# Side chains at a nanobody's interface with a HicA toxin

The target is a bacterial HicA family toxin from a type II toxin-antitoxin system.

Target sequence: MARLPVCSGEEAVRAFVRAGWQLARQKGSHLSLTKPGNPNVLTVPLHRELDRGLLRALIRKAGLTVEEFEKLLR

Starting nanobody, numbered sequentially along its chain: QVKLEESGGGLVQAGGSLRLSCAASGRTSGIVLMGWFRQTPGKERELVAAITWRLGITHYADSVKGRFTISRDNAKSTVYLQMNSLKPEDTAVYYCAANLDGDARQYWGPGTQVTVSS

Modelled complex:
Amino acid sequence: MARLPVCSGEEAVRAFVRAGWQLARQKGSHLSLTKPGNPNVLTVPLHRELDRGLLRALIRKAGLTVEEFEKLLR
Amino acid sequence: QVKLEESGGGLVQAGGSLRLSCAASGRTSGIVLMGWFRQTPGKERELVAAITWRLGITHYADSVKGRFTISRDNAKSTVYLQMNSLKPEDTAVYYCAANLDGDARQYWGPGTQVTVSS
């Protein structure tokens, strides 16, 4: 059972890109990602440390387990 | 608290290239995102390209994909925009922008004129 990692917004974006999400829009310090065949949009603030509740919600929207997400952070 | 200064603008013929630079000074350790916007008279500024500061993840407006490349040099606190295959519709004032961690403000440079003649 993997614990929710501490990560930055940039690290989360990289992990989601590795999972097949694509950068679609930038607004201020926020990046939005989309994935073909998925109706969700991931909006990631570029904080040096993401809020844990937000990160958990993003991982769920991405259709990933925490364990899968953690492996993508490597 | 962060000062941005662009350079590299000028006059160029269609099909040509220019490279813009933007140097950041002051409290640069907090930079998380830098980018380039452009503005023509009577219109709002539009995003051209952005780059995340630590990992270098890039994003481009559809109108410039494949022609423009954003890059950065973290040691110099500088971001660059390589503009190739320039078109007259790329004529604008180009502004450097930066966002800092924990600060809702977006910081702007004074802008540099790019003019592409047909």
């Amino acid at each position: 059972m993997a614990r929710l990692p501490v990560c930055s917004g940039e690290e989360a974006v990289r992990a989601f890109v590795r999972a097949g999400w694509q950068l679609a829009r930038q607004k201020g310090s926020h990046l939005s990602l989309t994935k073909p065949g998925n109706p969700n949009v991931l909006t990631v603030p570029l904080h040096r440390e993401l809020d844990r509740g937000l990160l958990r919600a993003l991982i769920r929207k991405a259709g990933l387990t925490v364990e899968e997400f953690e492996k993508l952070l490597r | 608290q962060v000062k941005l200064e662009e350079s590299g603008g000028g006059l160029v013929q269609a099909g040509g290239s220019l490279r813009l630079s933007c140097a950041a000074s002051g409290r640069t350790s907090g930079i998380v995102l830098m980018g380039w916007f452009r503005q023509t008279p009577g219109k709002e500024r539009e995003l051209v390209a952005a780059i995340t500061w630590r990992l270098g993840i890039t994003h481009y407006a559809d109108s410039v994909k494949g022609r423009f490349t954003i890059s950065r040099d973290n040691a110099k606190s500088t971001v660059y925009l390589q503009m190739n295959s320039l078109k007259p519709e790329d004529t604008a004032v180009y502004y450097c922008a930066a966002n800092l961690d924990g600060d809702a403000r977006q910081y702007w440079g004074p802008g540099t004129q790019v003019t592409v003649s047909s």

All structures and binding outcomes here are computed predictions, not laboratory measurements.

## CDR2 and CDR1

The binder's Ile57 rests against target Val13 and Arg14, and its His59 against target Ala24. Would you say p.Ile57Tyr with p.His59Val pushes predicted affinity up or down?

Down, so the starting design remains the current lead. Tyr57 additionally reaches target Val17 and Leu23, while Val59 shifts to target Leu23 and Arg25. Nearby, binder Gly56 gains a backbone hydrogen bond to target Glu10, and binder Leu55 loses target Glu11. Touching more surface need not mean fitting better.

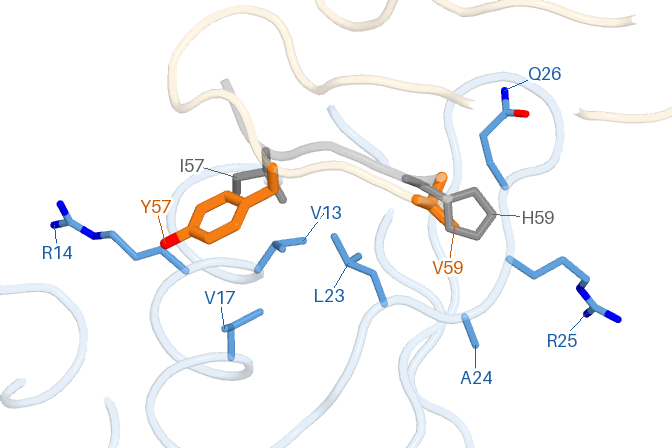
Changes p.Ile57Tyr and p.His59Val near target Val13, Arg14, Leu23 and Ala24, with old side chains gray, new ones orange and target residues blue. In every panel, a dashed line is a polar contact in that particular model; the text follows the consensus of the predictions, so the two can differ.

Binder Thr52 hydrogen-bonds to target Glu10 and nestles against it and Leu46, while His59 meets target Ala24. What is the predicted effect of p.Thr52Trp with p.His59Tyr on binding?

Negative, and strongly so. No reliable bound arrangement emerges. Tryptophan may be too bulky for threonine's place, though the tyrosine could also contribute.

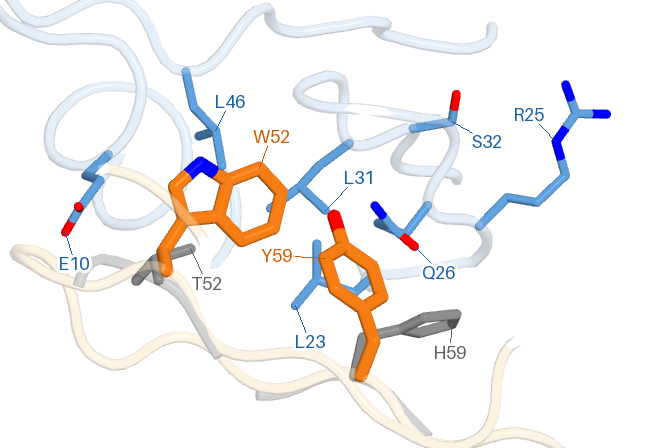
Changes p.Thr52Trp and p.His59Tyr, overlaid on the earlier pose near target Glu10, Gln26 and Leu46.

Binder Val32 touches target Leu46. Binder Leu55 lies across target Glu10, Glu11 and Arg14, its backbone hydrogen-bonded to Glu10. Where does the variant with p.Val32His and p.Leu55Phe land relative to the current lead?

Below it, in the prediction. Phe55 keeps leucine's partners and His32 adds a hydrogen bond to the target's Leu46 backbone, but binder Asn99 loses target Ser29. The rings may fit less comfortably, although the contacts offer no clear explanation.

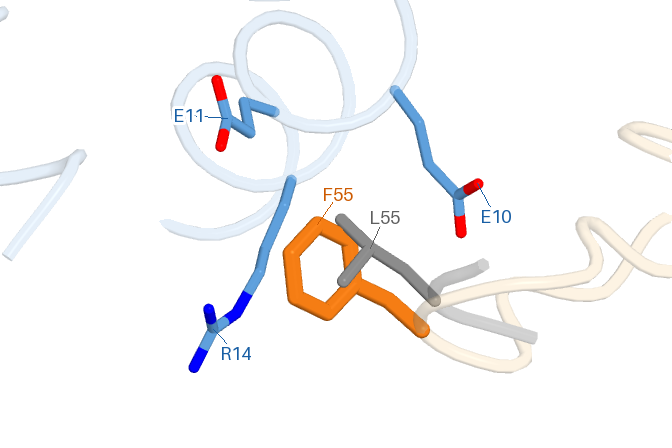
Change p.Leu55Phe beside target Glu10, Glu11 and Arg14.

Consider binder Val32 on target Leu46 again, along with binder Ile57 on target Val13 and Arg14. Can you identify the impact of p.Val32Lys with p.Ile57Glu?

Predicted binding strength falls sharply, and the binder cannot be placed with confidence. Glutamate near an arginine sounds attractive, but both changes put charge against hydrophobic surface, where shedding water is probably costly.

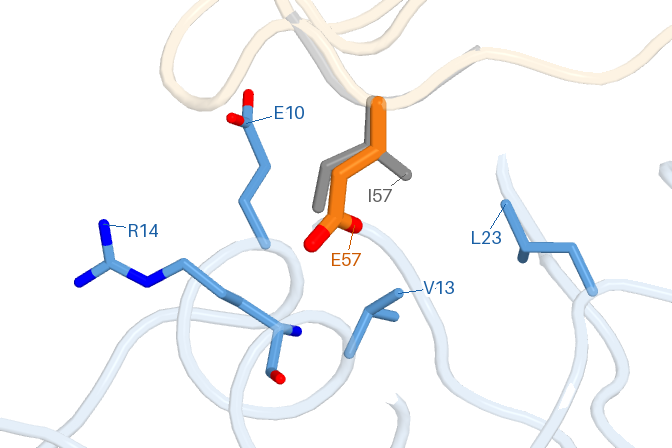
Change p.Ile57Glu, overlaid on the earlier pose near target Val13 and Arg14.

## CDR3 and its neighboring loops

Binder Asn99 sits against the target's loop at Gly28 and Ser29, while binder Arg105 has no lasting target contact. Does p.Asn99His with p.Arg105Asp improve predicted binding?

No, it is roughly neutral, and neither change is kept. His99 holds the same partners and adds a hydrogen bond to the Gly28 backbone, while Asp105 stays unengaged. That bond may be worth little, or the changes may offset each other.

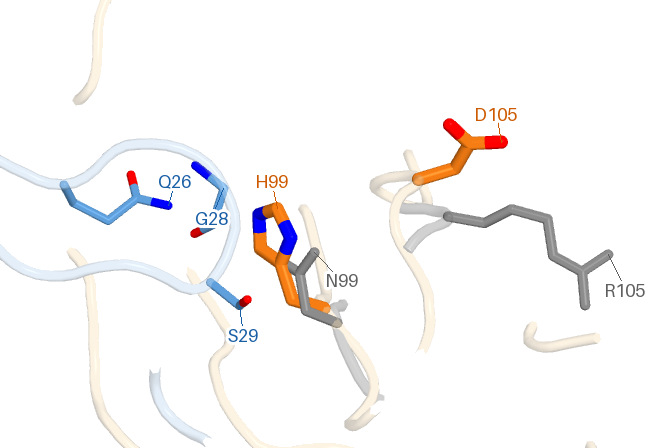
Changes p.Asn99His and p.Arg105Asp with target Gln26, Gly28 and Ser29.

The binder's own Ser29 hydrogen-bonds through its backbone to target Arg48. Is p.Ser29Gly neutral as far as predicted binding goes?

Yes, essentially, and serine stays. Glycine makes the same bond, which suggests the side chain matters little here.

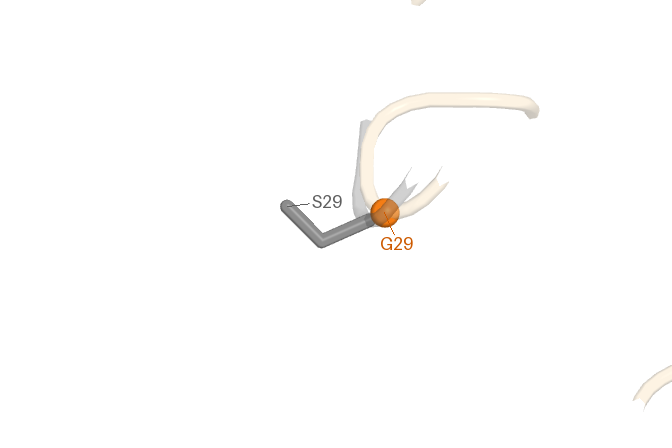
Change p.Ser29Gly, with no target residue near enough to draw.

Return to binder Asn99, against target Gly28 and Ser29, and add binder Gln106, which lacks a steady target partner. Do you think p.Asn99His with p.Gln106Glu moves predicted affinity up or down?

Up, and both changes enter the current lead. His99 lies against the same loop, and Glu106 just grazes target Gly28. These contacts hardly explain the gain, and since histidine also appears in a neutral pair, neither change can take sole credit.

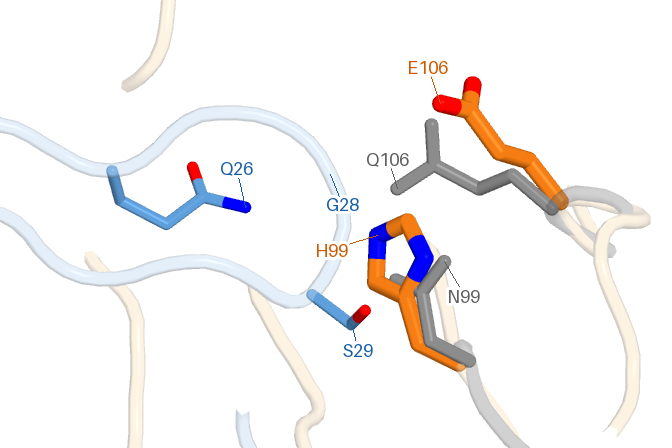
Changes p.Asn99His and p.Gln106Glu with target Gln26, Gly28 and Ser29.

Binder Thr52 bonds to target Glu10 and touches Leu46. Binder Asp101 leans on target Arg48 and hydrogen-bonds to its backbone. What verdict describes the modelled effect of p.Thr52Arg with p.Asp101Pro on binding?

Negative. The drop is large, with no dependable pose to inspect. Arginine plausibly crowds threonine's site, while proline removes a negative charge beside target Arg48 and constrains the binder's loop.

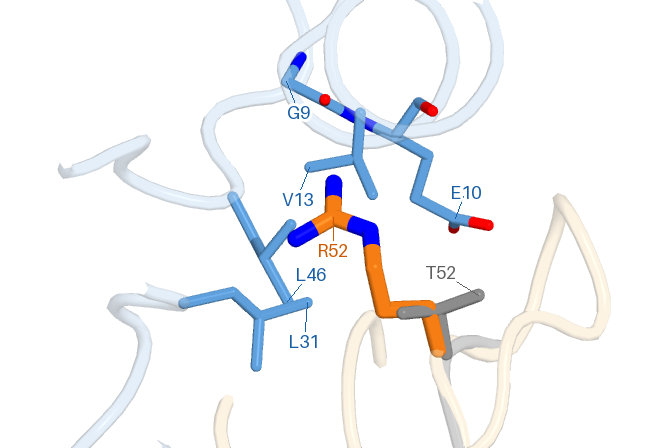
Change p.Thr52Arg, overlaid on the earlier pose near target Glu10, Leu31 and Leu46.

Binder Gly102 makes no persistent contact with the target. Where does the p.Gly102Arg variant land relative to the current lead?

Above it, by prediction, and the change is carried forward. Arg102 settles against target His47 and hydrogen-bonds to the backbone of target Glu49. This change stands alone, so the gain belongs to it, probably because a long side chain reaches a loop that glycine cannot.

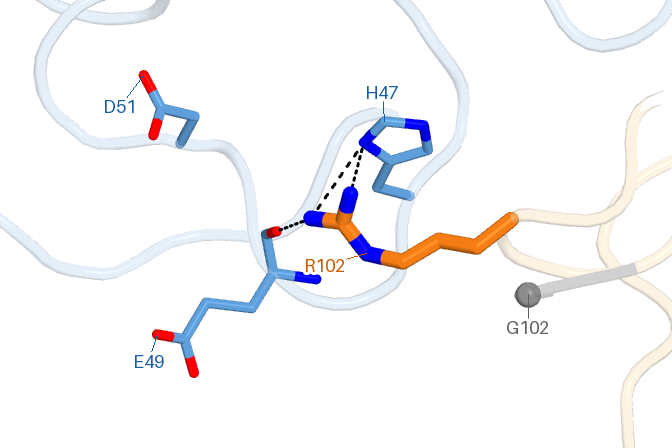
Change p.Gly102Arg beside target His47, Glu49 and Asp51.

## Around the target's helix

Binder Ser29 bonds through its backbone to target Arg48, and binder Leu55 covers target Glu10, Glu11 and Arg14. What impact do p.Ser29Thr and p.Leu55Asn have together?

Computed binding strength decreases greatly. Both backbone hydrogen bonds survive, but Asn55 loses Glu11 and Arg14. Charged residues have hydrocarbon stems, which leucine probably covers better than a polar amide can.

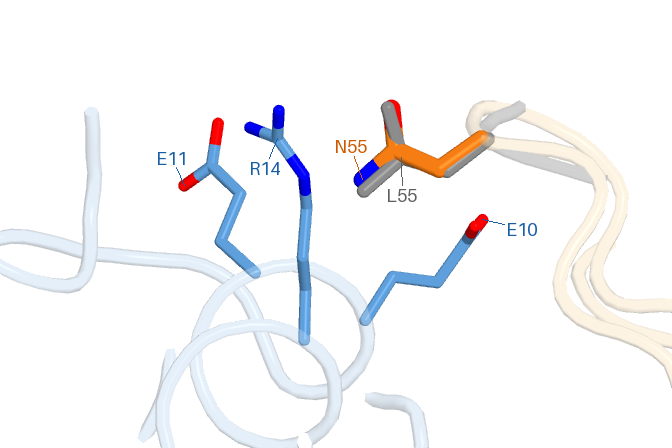
Change p.Leu55Asn beside target Glu10, Glu11 and Arg14.

Binder Thr58 only brushes target Leu23. Does p.Thr58Val improve modelled binding?

No, it is about neutral and is left behind. The similarly sized valine makes the same glancing contact, so there is presumably little to gain.

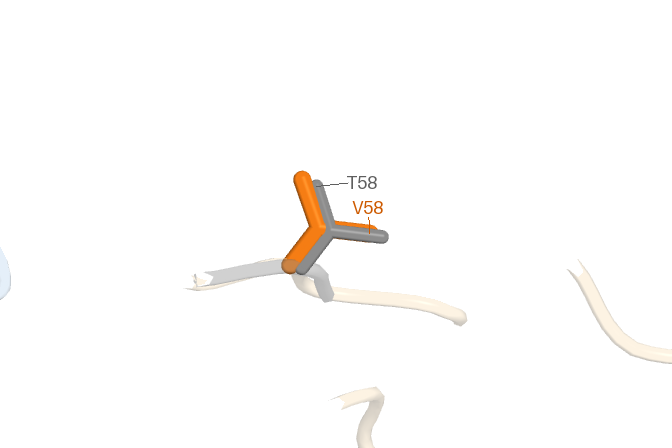
Change p.Thr58Val, with no target residue close enough to show.

Binder Val32 meets target Leu46, and binder Leu55 spans target Glu10, Glu11 and Arg14. Is p.Val32Trp with p.Leu55Ile neutral for predicted binding?

No, it is severely detrimental. Ile55 retains leucine's partners, but Trp32 leaves Leu46 for target Arg48. Although binder Gly56 gains a backbone bond to target Glu10, Thr52 loses target Leu46, Arg54 its salt bridge to target Glu11, and Arg102 its bond to target Glu49. Such scattered losses suggest the pair disturbs how the binder sits.

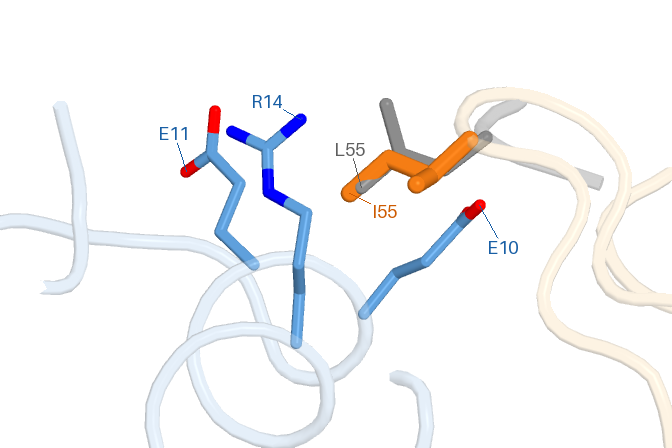
Change p.Leu55Ile beside target Glu10, Glu11 and Arg14.

Binder Thr52 engages target Glu10 and Leu46, while binder Arg102 holds target His47 and Glu49. Which way would you expect p.Thr52Gln with p.Arg102Ala to push computed affinity?

Far down. The binder adopts a different pose, with Gln52 hydrogen-bonding to target Gln26 and Ala102 lacking steady contact. Giving up both footholds likely unsettles the original arrangement.

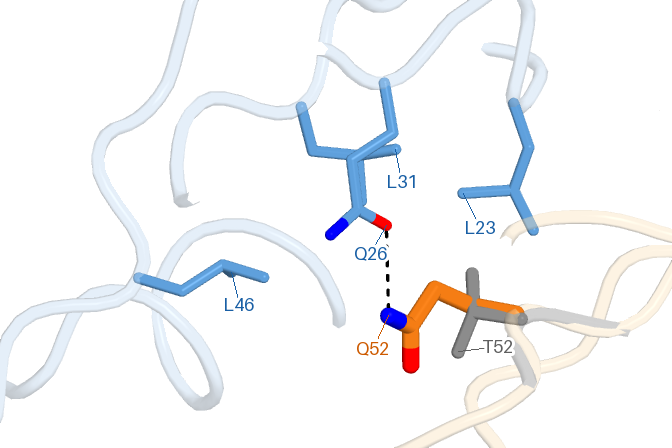
Change p.Thr52Gln near target Leu23, Gln26, Leu31 and Leu46, with the old binder overlaid on the new pose.

Binder Leu55 lies on target Glu10, Glu11 and Arg14, and binder His99 on target Gly28 and Ser29. How does p.Leu55Asp with p.His99Arg affect predicted binding?

Negatively, by a wide margin. The pose is too uncertain for contacts to be read. Aspartate may be repelled by the target's glutamates, and arginine may fit the loop poorly.

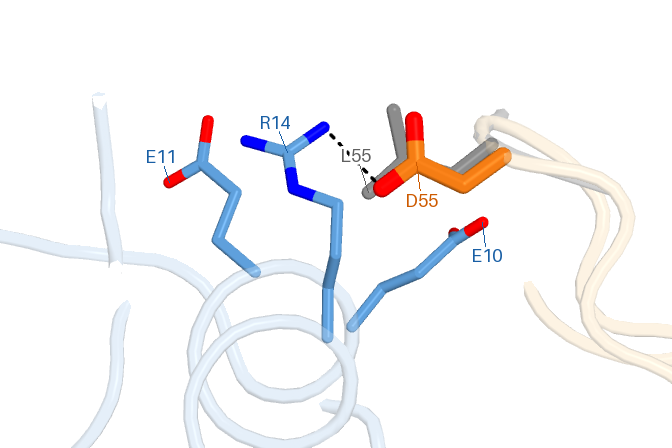
Change p.Leu55Asp with target Glu10, Glu11 and Arg14.

## The target's strand and adjoining loop

Binder Gly30 skims target Arg48, while binder His99 rests on target Gly28 and Ser29. Where do p.Gly30Ser and p.His99Lys place a variant relative to the current lead?

Below it, as modelled. Both positions keep their contacts, and binder Ala50 gains one with target Gln26, so the contacts leave the decline unexplained. Perhaps a flexible lysine suits this loop less than a compact side chain.

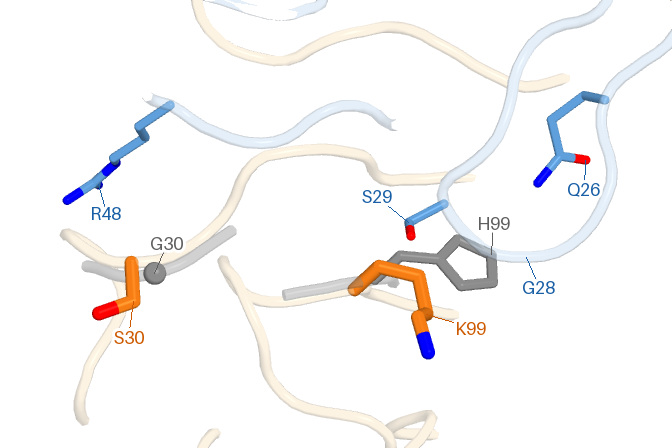
Changes p.His99Lys and p.Gly30Ser with target Gln26, Gly28, Ser29 and Arg48.

Binder Arg54 forms a salt bridge with target Glu11 and a backbone hydrogen bond to Glu10. Binder His59 now touches target Leu23 and Ala24. Can you identify the impact of p.Arg54Lys with p.His59Leu?

Predicted binding strength increases, and both changes are kept. Leu59 lies along the target's strand from Leu23 through Gln26, and binder His99 gains a hydrogen bond to Gln26. Lys54 retains the backbone bond without the salt bridge, and binder Thr52 loses target Leu46. Better strand packing may outweigh those losses, though neither change is tested alone.

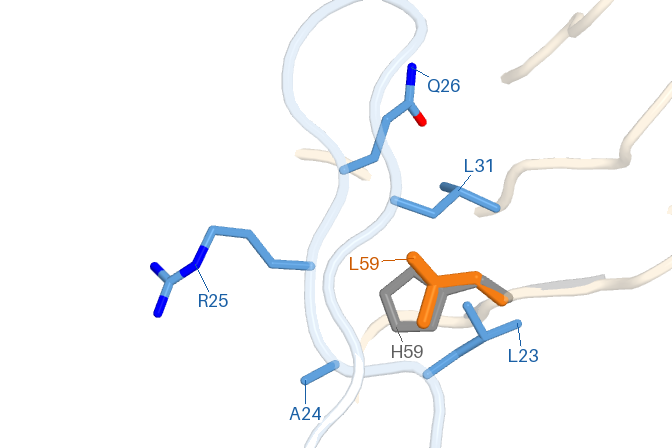
Change p.His59Leu beside target Leu23, Ala24, Arg25 and Gln26.

## The whole interface

The best design overall carries p.Arg54Lys, p.His59Leu, p.Asn99His, p.Gly102Arg and p.Gln106Glu. Its interface is modelled with confidence, and it is predicted to bind far better than the starting nanobody.

Final sequence: QVKLEESGGGLVQAGGSLRLSCAASGRTSGIVLMGWFRQTPGKERELVAAITWKLGITLYADSVKGRFTISRDNAKSTVYLQMNSLKPEDTAVYYCAAHLDRDAREYWGPGTQVTVSS

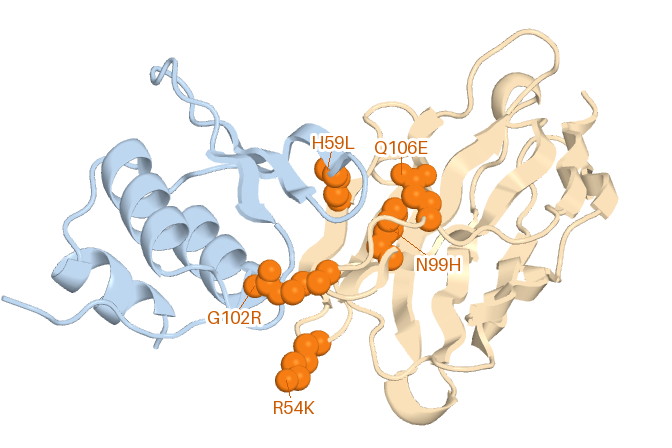
The final complex, with the target pale blue, the binder pale orange and side chains that differ from the start as orange spheres.

So what does this target want? At its helix, the predictions favor a small, hydrogen-bonding Thr52 facing target Glu10, with aliphatic Leu55 and Ile57 covering the surface around target Arg14. Along its strand they favor hydrophobic Leu59, with binder Leu33 and Leu47 against target Gln26 and a compact, polar His99 beside target Gly28 and Ser29. At the target's loop from Leu46 to Glu49, they favor a small, hydrophobic Val32, an acidic Asp101 by target Arg48, and a long Arg102 hydrogen-bonding to target His47 and the Glu49 backbone.

The predictions disfavor variants that enlarge binder positions 32 or 52, replace Leu55, put charge or an aromatic ring at 57, or place a long basic residue at 99 or proline at 101. Each of these cautions comes from paired changes, so blame on any single residue remains an inference.